The target is a bacterial plasmid stabilization protein: MTQKYEMRSLVLTPKFKRAFRKFVKRNAVLQKRIEDTLQQMEADVFAPNLGTHKLSGKLDGLQSCSCGYDCRIVFSIEQDTESDDEVIVLLDIGTHDEVY

The starting binder is a nanobody, numbered sequentially along its chain: EVQLVESGGGLVQPGGSLRLSCAASRFDLQDYVVYWVRQAPGKGLEWVSEIGPLTPTTKYPDSVKGRFTISRDNAKNTLYLQMNSLRPEDTAVYYCAASEGSGRRGFRGKFDYRGQGTLVTVSS

Backbone model:
């Protein structure tokens, strides 16, 4: 069965890597929840349960989605530099106050 | 400084199976897009499988889909390739590779890291 929707790959920025490690800090349940959210983003970043929306102000041009209670992932959707495929560039993760 | 070390290659009969391993040091595989690629004698590099950062999501070209399975053990910082139903055309040196970029760029451009390879020969 071919995929009905084209999946988008994830790209982690250095800021996202640091923020993720800090945010999940030995909390395996939270880490798993976020990893499940990332997998949902790969399948369909605009799925309703993710609550994806565009940001404004200093974050104009970026988007965010929910990874659970007081958990936000900030990202952009960009075209891969060497192909026509779109990728999800993960920029930041944390609480509402930490990312905005 | 960074090392990726492949192992598990060898001689196998058509229809047989092998499991390749790739141990990483000095960086976490889960933070990168990680690949198995192969190079048959006299040929260029061919993408064989891919696993994305942080998630279990995998991708395969049609040539190996259903026969090969990539997996990552984050605790051991090790990548695996389970190869089943092997065919003579699967004969190649197999490399693991990692890139911060999107998947297919690594096959045609630069990987950030690549191992030295392990030879798989599928022959009667």
């Amino acid at each position: 069965m071919t995929q009905k929707y084209e999946m988008r790959s994830l790209v982690l920025t250095p800021k996202f890597k640091r923020a993720f490690r800090k945010f999940v800090k030995r909390n395996a349940v939270l880490q798993k929840r976020i990893e499940d959210t990332l997998q949902q983003m790969e399948a369909d970043v605009f799925a309703p349960n993710l609550g994806t929306h565009k940001l404004s102000g200093k974050l104009d041009g970026l988007q965010s989605c929910s990874c659970g209670y007081d958990c936000r992932i900030v990202f952009s959707i960009e075209q891969d530099t060497e192909s026509d495929d779109e990728v999800i560039v993960l920029l930041d993760i944390g609480t509402h106050d930490e990312v905005y | 400084e960074v090392q990726l070390v492949e192992s598990g290659g060898g001689l196998v009969q058509p229809g047989g199976s092998l499991r390749l391993s790739c141990a990483a040091s000095r960086f976490d595989l889960q933070d990168y897009v990680v690949y198995w690629v192969r190079q048959a004698p006299g040929k260029g590099l061919e993408w064989v499988s891919e696993i994305g950062p942080l998630t279990p999501t995998t991708k395969y070209p049609d040539s190996v889909k259903g026969r090969f399975t990539i997996s990552r053990d984050n605790a051991k910082n090790t990548l695996y390739l389970q190869m089943n139903s092997l065919r003579p055309e699967d004969t190649a040196v197999y490399y693991c590779a990692a890139s911060e970029g999107s998947g297919r760029r690594g096959f045609r451009g630069k990987f950030d890291y690549r191992g030295q390879g392990t030879l798989v020969t599928v022959s009667s």

All structures and binding changes described here are computed predictions, not experimental observations.

## Step 1: Position 54

The binder receives glutamate in place of Leu54, a CDR2 residue resting against the target's Leu12, Phe20 and Leu38. As far as predicted binding goes, the substitution is highly detrimental. No reliable complex emerges, probably because this hydrophobic patch cannot accommodate a buried charge. The starting sequence remains the working design.

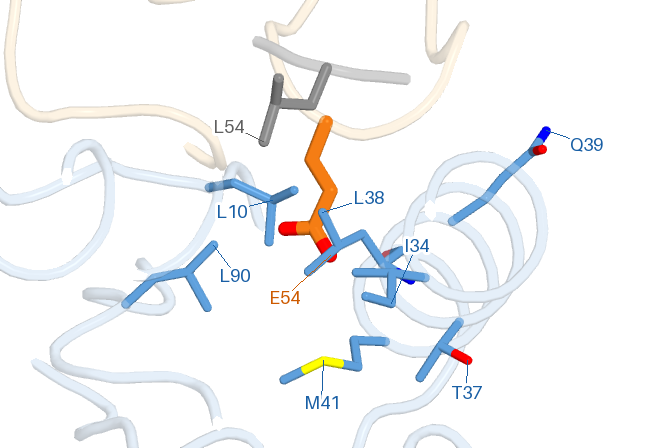
Glutamate (orange) in place of Leu54 (gray), overlaid on the earlier pose, with target residues including Leu38 in blue. These views use one predicted model apiece and draw its polar contacts as dashes; some don't hold up in repeat predictions, and the text doesn't count them.

## Step 2: Positions 56, 57 and 104

This step puts leucine in place of Pro56, glutamate in place of Thr57 and leucine in place of Arg104. On the target, Pro56 touches Gln39, Thr57 touches Met7 and hydrogen-bonds to Glu42, and Arg104 pairs with Asp85. Together, the substitutions give a severely compromised predicted affinity. The binding geometry becomes uncertain; repulsion between Glu57 and target Glu42 may contribute.

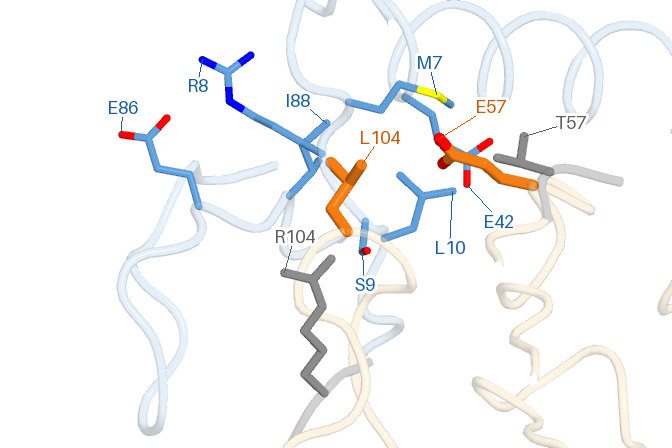
Binder Glu57 and Leu104 overlaid on the earlier pose, with target Met7, Glu42 and Glu86.

## Step 3: Position 31

CDR1 receives leucine in place of Asp31, which touches target Lys17 and forms a salt bridge with Arg21. The change greatly helps predicted binding and enters the working design. Leu31 packs against target Leu12, Lys17, Phe20 and Arg21, apparently extending the hydrophobic contact made by Leu54. Binder Gln30 and Tyr32 gain contacts with target Gln31 and Lys17, although binder Asp28 loses its bridge to Arg21.

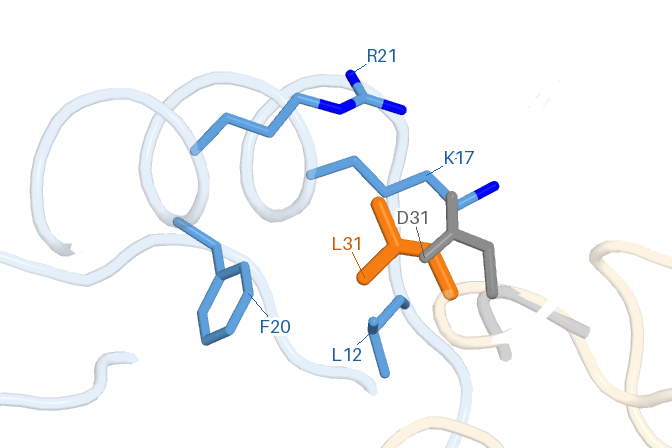
Leucine in place of Asp31, with target Leu12, Lys17, Phe20 and Arg21.

## Step 4: Positions 28 and 103

Next come glutamate in place of Asp28, which now only grazes target Arg21, and threonine in place of Gly103, which has no stable contact. In this model, the pair leaves the binder no better or worse, and is set aside. The longer Glu28 restores the salt bridge, but competing water may limit its value.

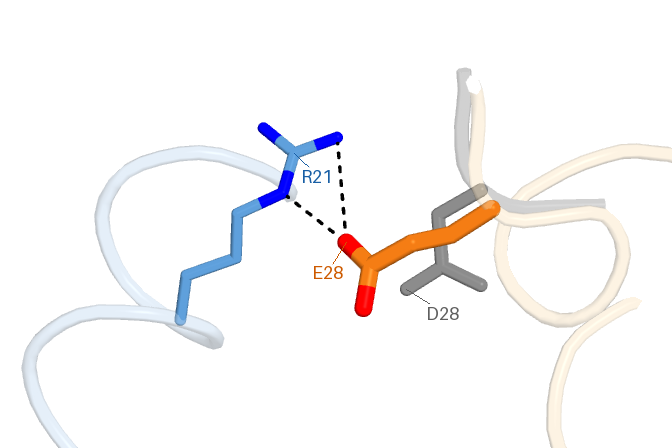
Glutamate in place of Asp28, with target Arg21.

## Step 5: Positions 28, 56 and 101

Glutamate in place of Asp28 returns, with arginine in place of both Pro56, which touches target Gln39, and Gly101, which grazes target Val11. Introducing all three is expected to raise binding, and they join the working design. Glu28 bridges to target Arg21, Arg56 only brushes Gln39, and Arg101 lies against Val11. That added CDR3 packing is a plausible cause, though not an isolated one.

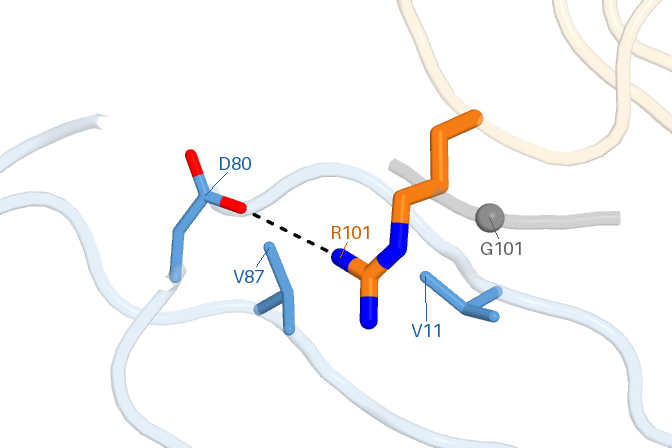
Arginine in place of Gly101, with target Val11, Asp80 and Val87.

## Step 6: Positions 102 and 103

CDR3 receives proline in place of Ser102, which brushes target Ser9, and threonine in place of the noncontacting Gly103. For predicted binding, the pair is neutral and is not kept. Neither new residue engages the target much, and contacts gained elsewhere bring no evident benefit.

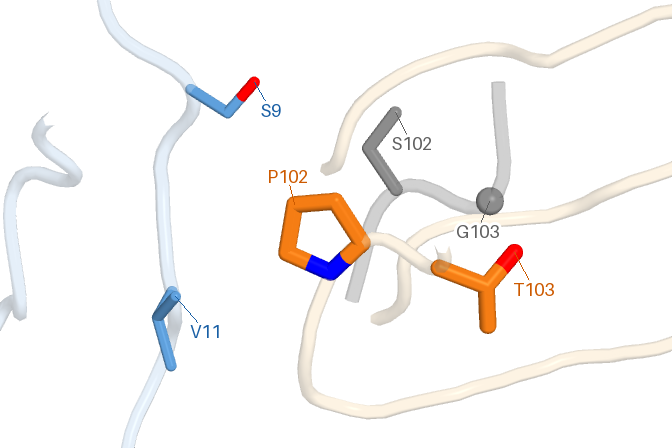
Binder Pro102 and Thr103, with target Ser9 and Val11.

## Step 7: Positions 54, 101 and 108

This step puts histidine in place of Leu54, tryptophan in place of Arg101 and asparagine in place of Arg108. The old residues meet the target's hydrophobic patch, Val11 and Glu82, respectively. The resulting computed affinity is badly compromised. Without a dependable structure the cause is unclear, though step 1 makes the loss of Leu54 a suspect.

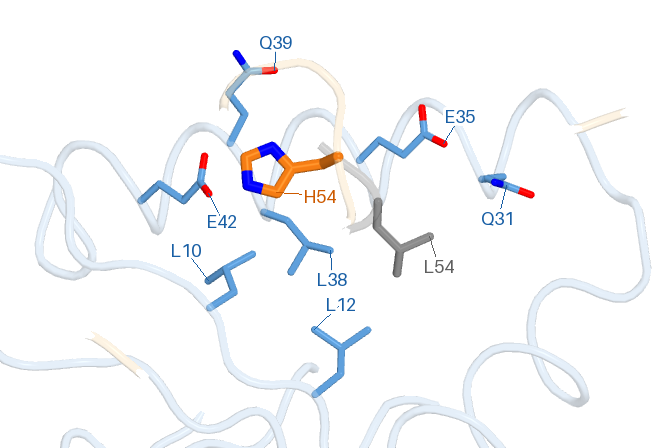
Histidine in place of Leu54, overlaid on the earlier pose, with target Leu12, Glu35 and Leu38.

## Step 8: Positions 34 and 56

The binder receives alanine in place of Val34, which has no lasting target contact, and histidine in place of Arg56, which brushes target Gln39. The change helps predicted binding, and both substitutions are carried forward. His56 makes a backbone hydrogen bond with Gln39, and binder Thr55 regains one with target Glu42. CDR2 may sit better, although Ala34 could contribute indirectly.

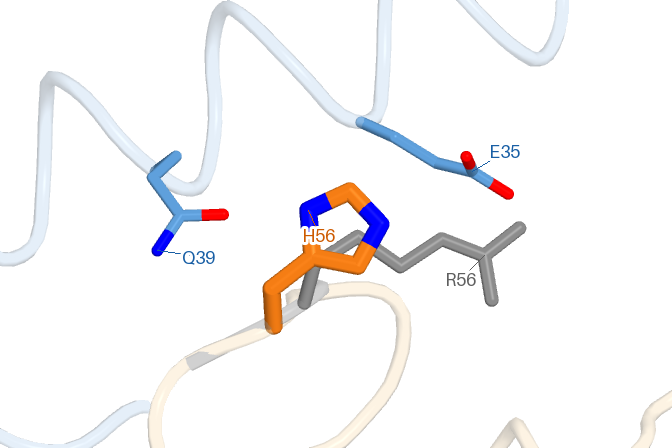
Histidine in place of Arg56, with target Glu35 and Gln39.

## Step 9: Positions 57 and 100

Asparagine goes in place of both Thr57, which hydrogen-bonds to target Gln39 and Glu42, and Glu100, which pairs with target Lys17. In this model, the binder appears far worse at binding. Asn57 loses both hydrogen bonds, and Asn100 reduces a salt bridge to a hydrogen bond; either loss could matter.

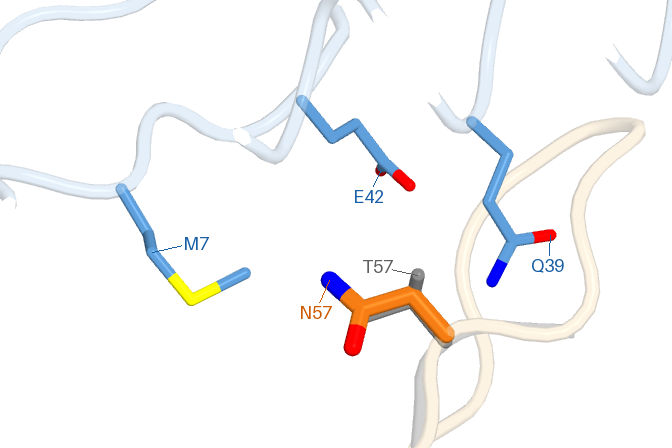
Asparagine in place of Thr57, with target Met7, Gln39 and Glu42.

## Step 10: Positions 54, 59 and 100

This step puts valine in place of Leu54, serine in place of Lys59 and glycine in place of Glu100. Their target partners are the hydrophobic patch, Ser9 and Lys17, respectively. Introducing these is predicted to lower binding. The bonds from positions 59 and 100 vanish, while Val54 keeps target Phe20 and Leu38 but misses Leu12. Staying hydrophobic may limit the damage.

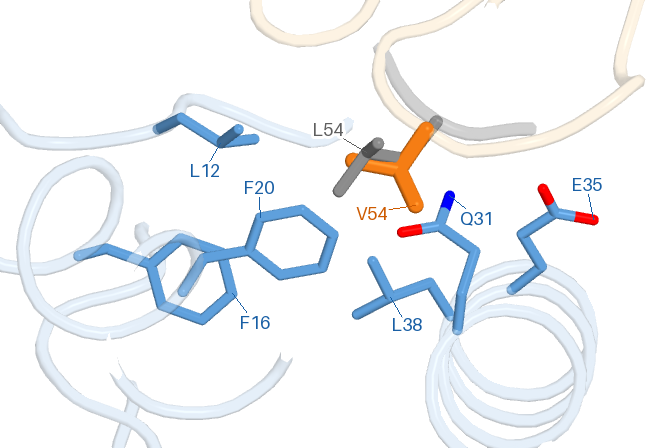
Valine in place of Leu54, with target Leu12, Phe20, Glu35 and Leu38.

## Step 11: Position 31

Histidine goes in place of Leu31, which contacts target Leu12, Lys17, Phe20 and Arg21. For modelled binding, the substitution is strongly detrimental. His31 loses Phe20 and Arg21, and neighboring CDR1 contacts lapse, suggesting that a polar ring fits this surface poorly.

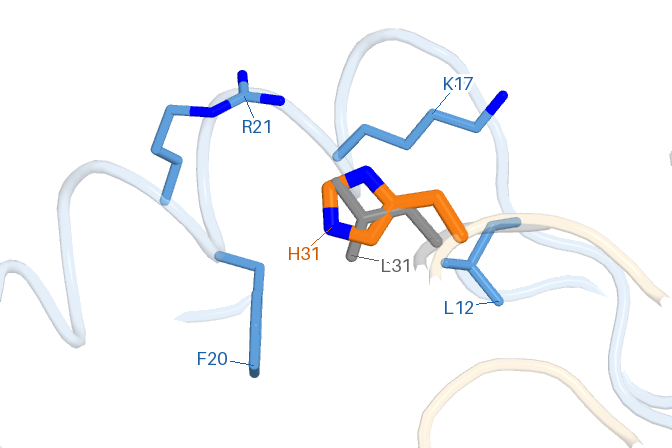
Histidine in place of Leu31, with target Leu12, Lys17, Phe20 and Arg21.

## Step 12: Positions 100 and 101

CDR3 receives isoleucine in place of Glu100, the partner of target Lys17, and methionine in place of Arg101, which touches target Val11 and pairs with Glu78. The pair gives a greatly compromised predicted affinity. Both salt bridges disappear and little packing replaces them, so this region seems to favor complementary charges.

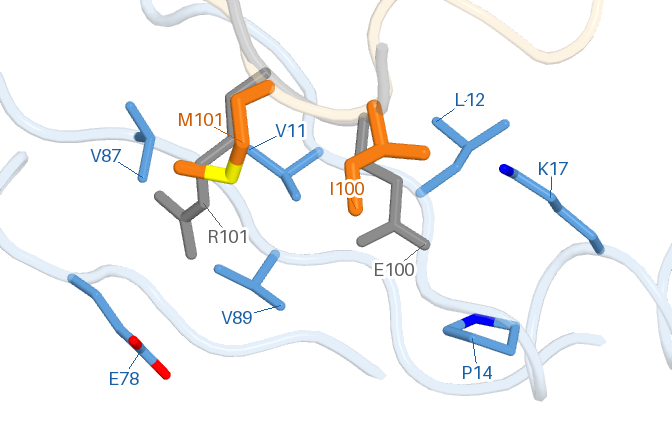
Binder Ile100 and Met101, with target Val11, Lys17 and Glu78.

## Step 13: Positions 53 and 57

Tyrosine goes in place of both Pro53, which rests on target Leu12, and Thr57, which bonds to target Gln39 and Glu42. The change badly hurts predicted binding. Tyr53 covers target Leu10 to Leu12, but binder Leu31 and Leu54 lose Leu12, and Tyr57 forfeits the hydrogen bonds. The bulky rings probably disturb the fit.

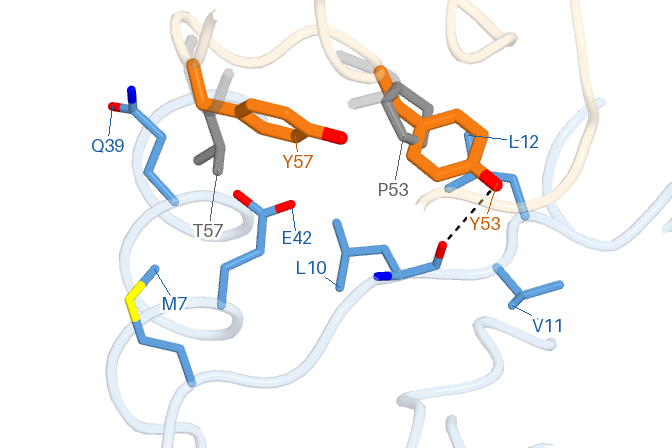
Binder Tyr53 and Tyr57, with target Leu10, Leu12, Gln39 and Glu42.

## Step 14: Positions 31, 56 and 107

This step puts phenylalanine in place of Leu31 on the hydrophobic patch, arginine in place of His56 beside target Gln39, and tyrosine in place of the noncontacting Phe107. In this model, the binder appears worse at binding. Phe31 keeps leucine's partners and Arg56 pairs with target Glu35, but hydrogen bonds to target Gln39 and Ser9 disappear, which may explain the decline.

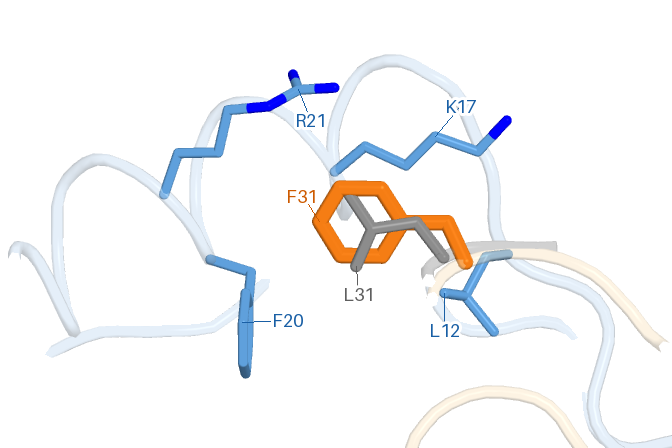
Phenylalanine in place of Leu31, with target Leu12, Lys17, Phe20 and Arg21.

## Step 15: Positions 31, 102 and 106

The binder receives glutamate in place of Leu31, alanine in place of Ser102 and valine in place of Gly106. Of these, only Leu31 steadily contacts the target. Introducing them is expected to lower binding sharply. Glu31 pairs with target Arg21 but abandons Leu12 and Phe20; as with the original aspartate, a salt bridge seems a poor trade for packing.

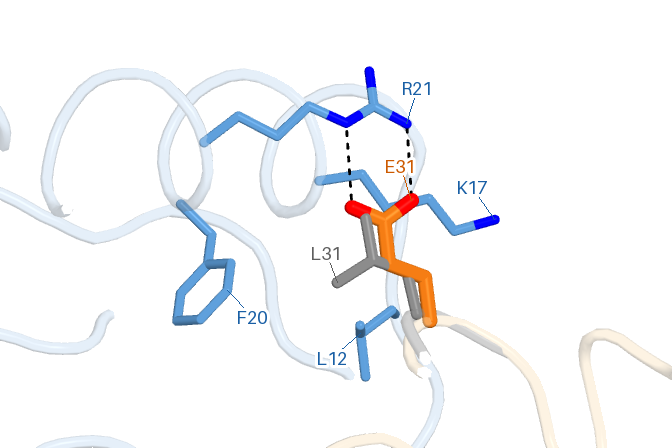
Glutamate in place of Leu31, with target Leu12, Lys17, Phe20 and Arg21.

## Step 16: Position 28

Glutamine goes in place of Glu28, which pairs with target Arg21. As far as predicted binding goes, the substitution is neutral, and Glu28 stays. Gln28 hydrogen-bonds to the same arginine, suggesting that charge is dispensable here.

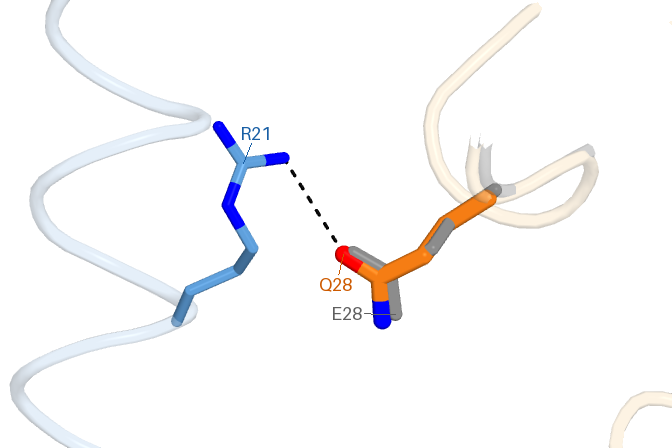
Glutamine in place of Glu28, with target Arg21.

## Step 17: Positions 31 and 54

This step puts aspartate in place of Leu31 and glutamate in place of Leu54, which share target Leu12 and Phe20. The predicted affinity is severely compromised. No credible complex forms, consistent with the cost of pressing carboxylates against a nonpolar surface.

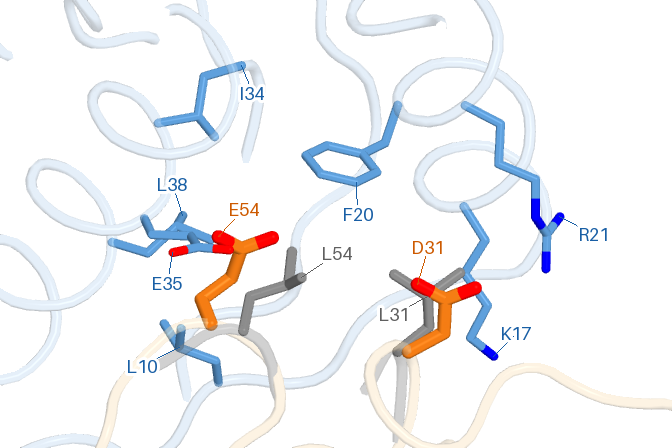
Binder Asp31 and Glu54 overlaid on the earlier pose, with target Lys17, Phe20, Arg21 and Leu38.

## What the target favors

The best design is the working design from step 8, which carries Glu28, Leu31, Ala34, His56 and Arg101 and is predicted to bind far better than the start: EVQLVESGGGLVQPGGSLRLSCAASRFELQLYVAYWVRQAPGKGLEWVSEIGPLTHTTKYPDSVKGRFTISRDNAKNTLYLQMNSLRPEDTAVYYCAASERSGRRGFRGKFDYRGQGTLVTVSS

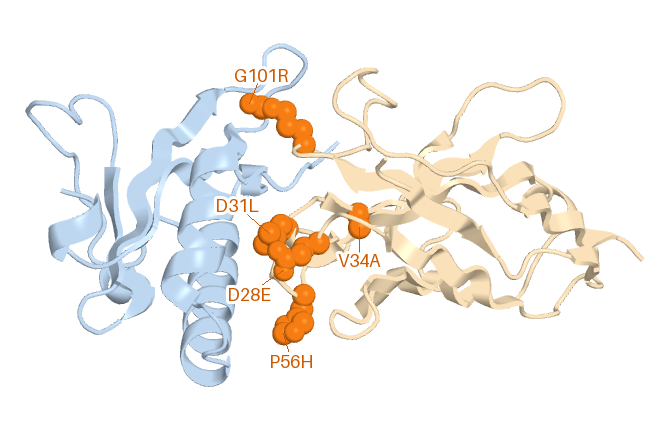
The final complex, with the target pale blue, the binder pale orange and the changed side chains as orange spheres.

The predictions favor hydrophobic side chains at binder positions 31 and 54, with leucine the best supported, covering target Leu12, Phe20 and Leu38. Around this core, they favor Thr55, His56 and Thr57 hydrogen-bonding with target Gln39 and Glu42, Lys59 reaching target Ser9, and Glu100 and Arg101 complementing target Lys17 and Glu78. These polar preferences are less certain, since they rest on modelled contacts and combined substitutions.

Binder positions 28, 102 and 103 tolerate the changes tried. The predictions argue against acidic residues or histidine at 31 and 54, tyrosines at 53 and 57 together, and removing both charges at 100 and 101.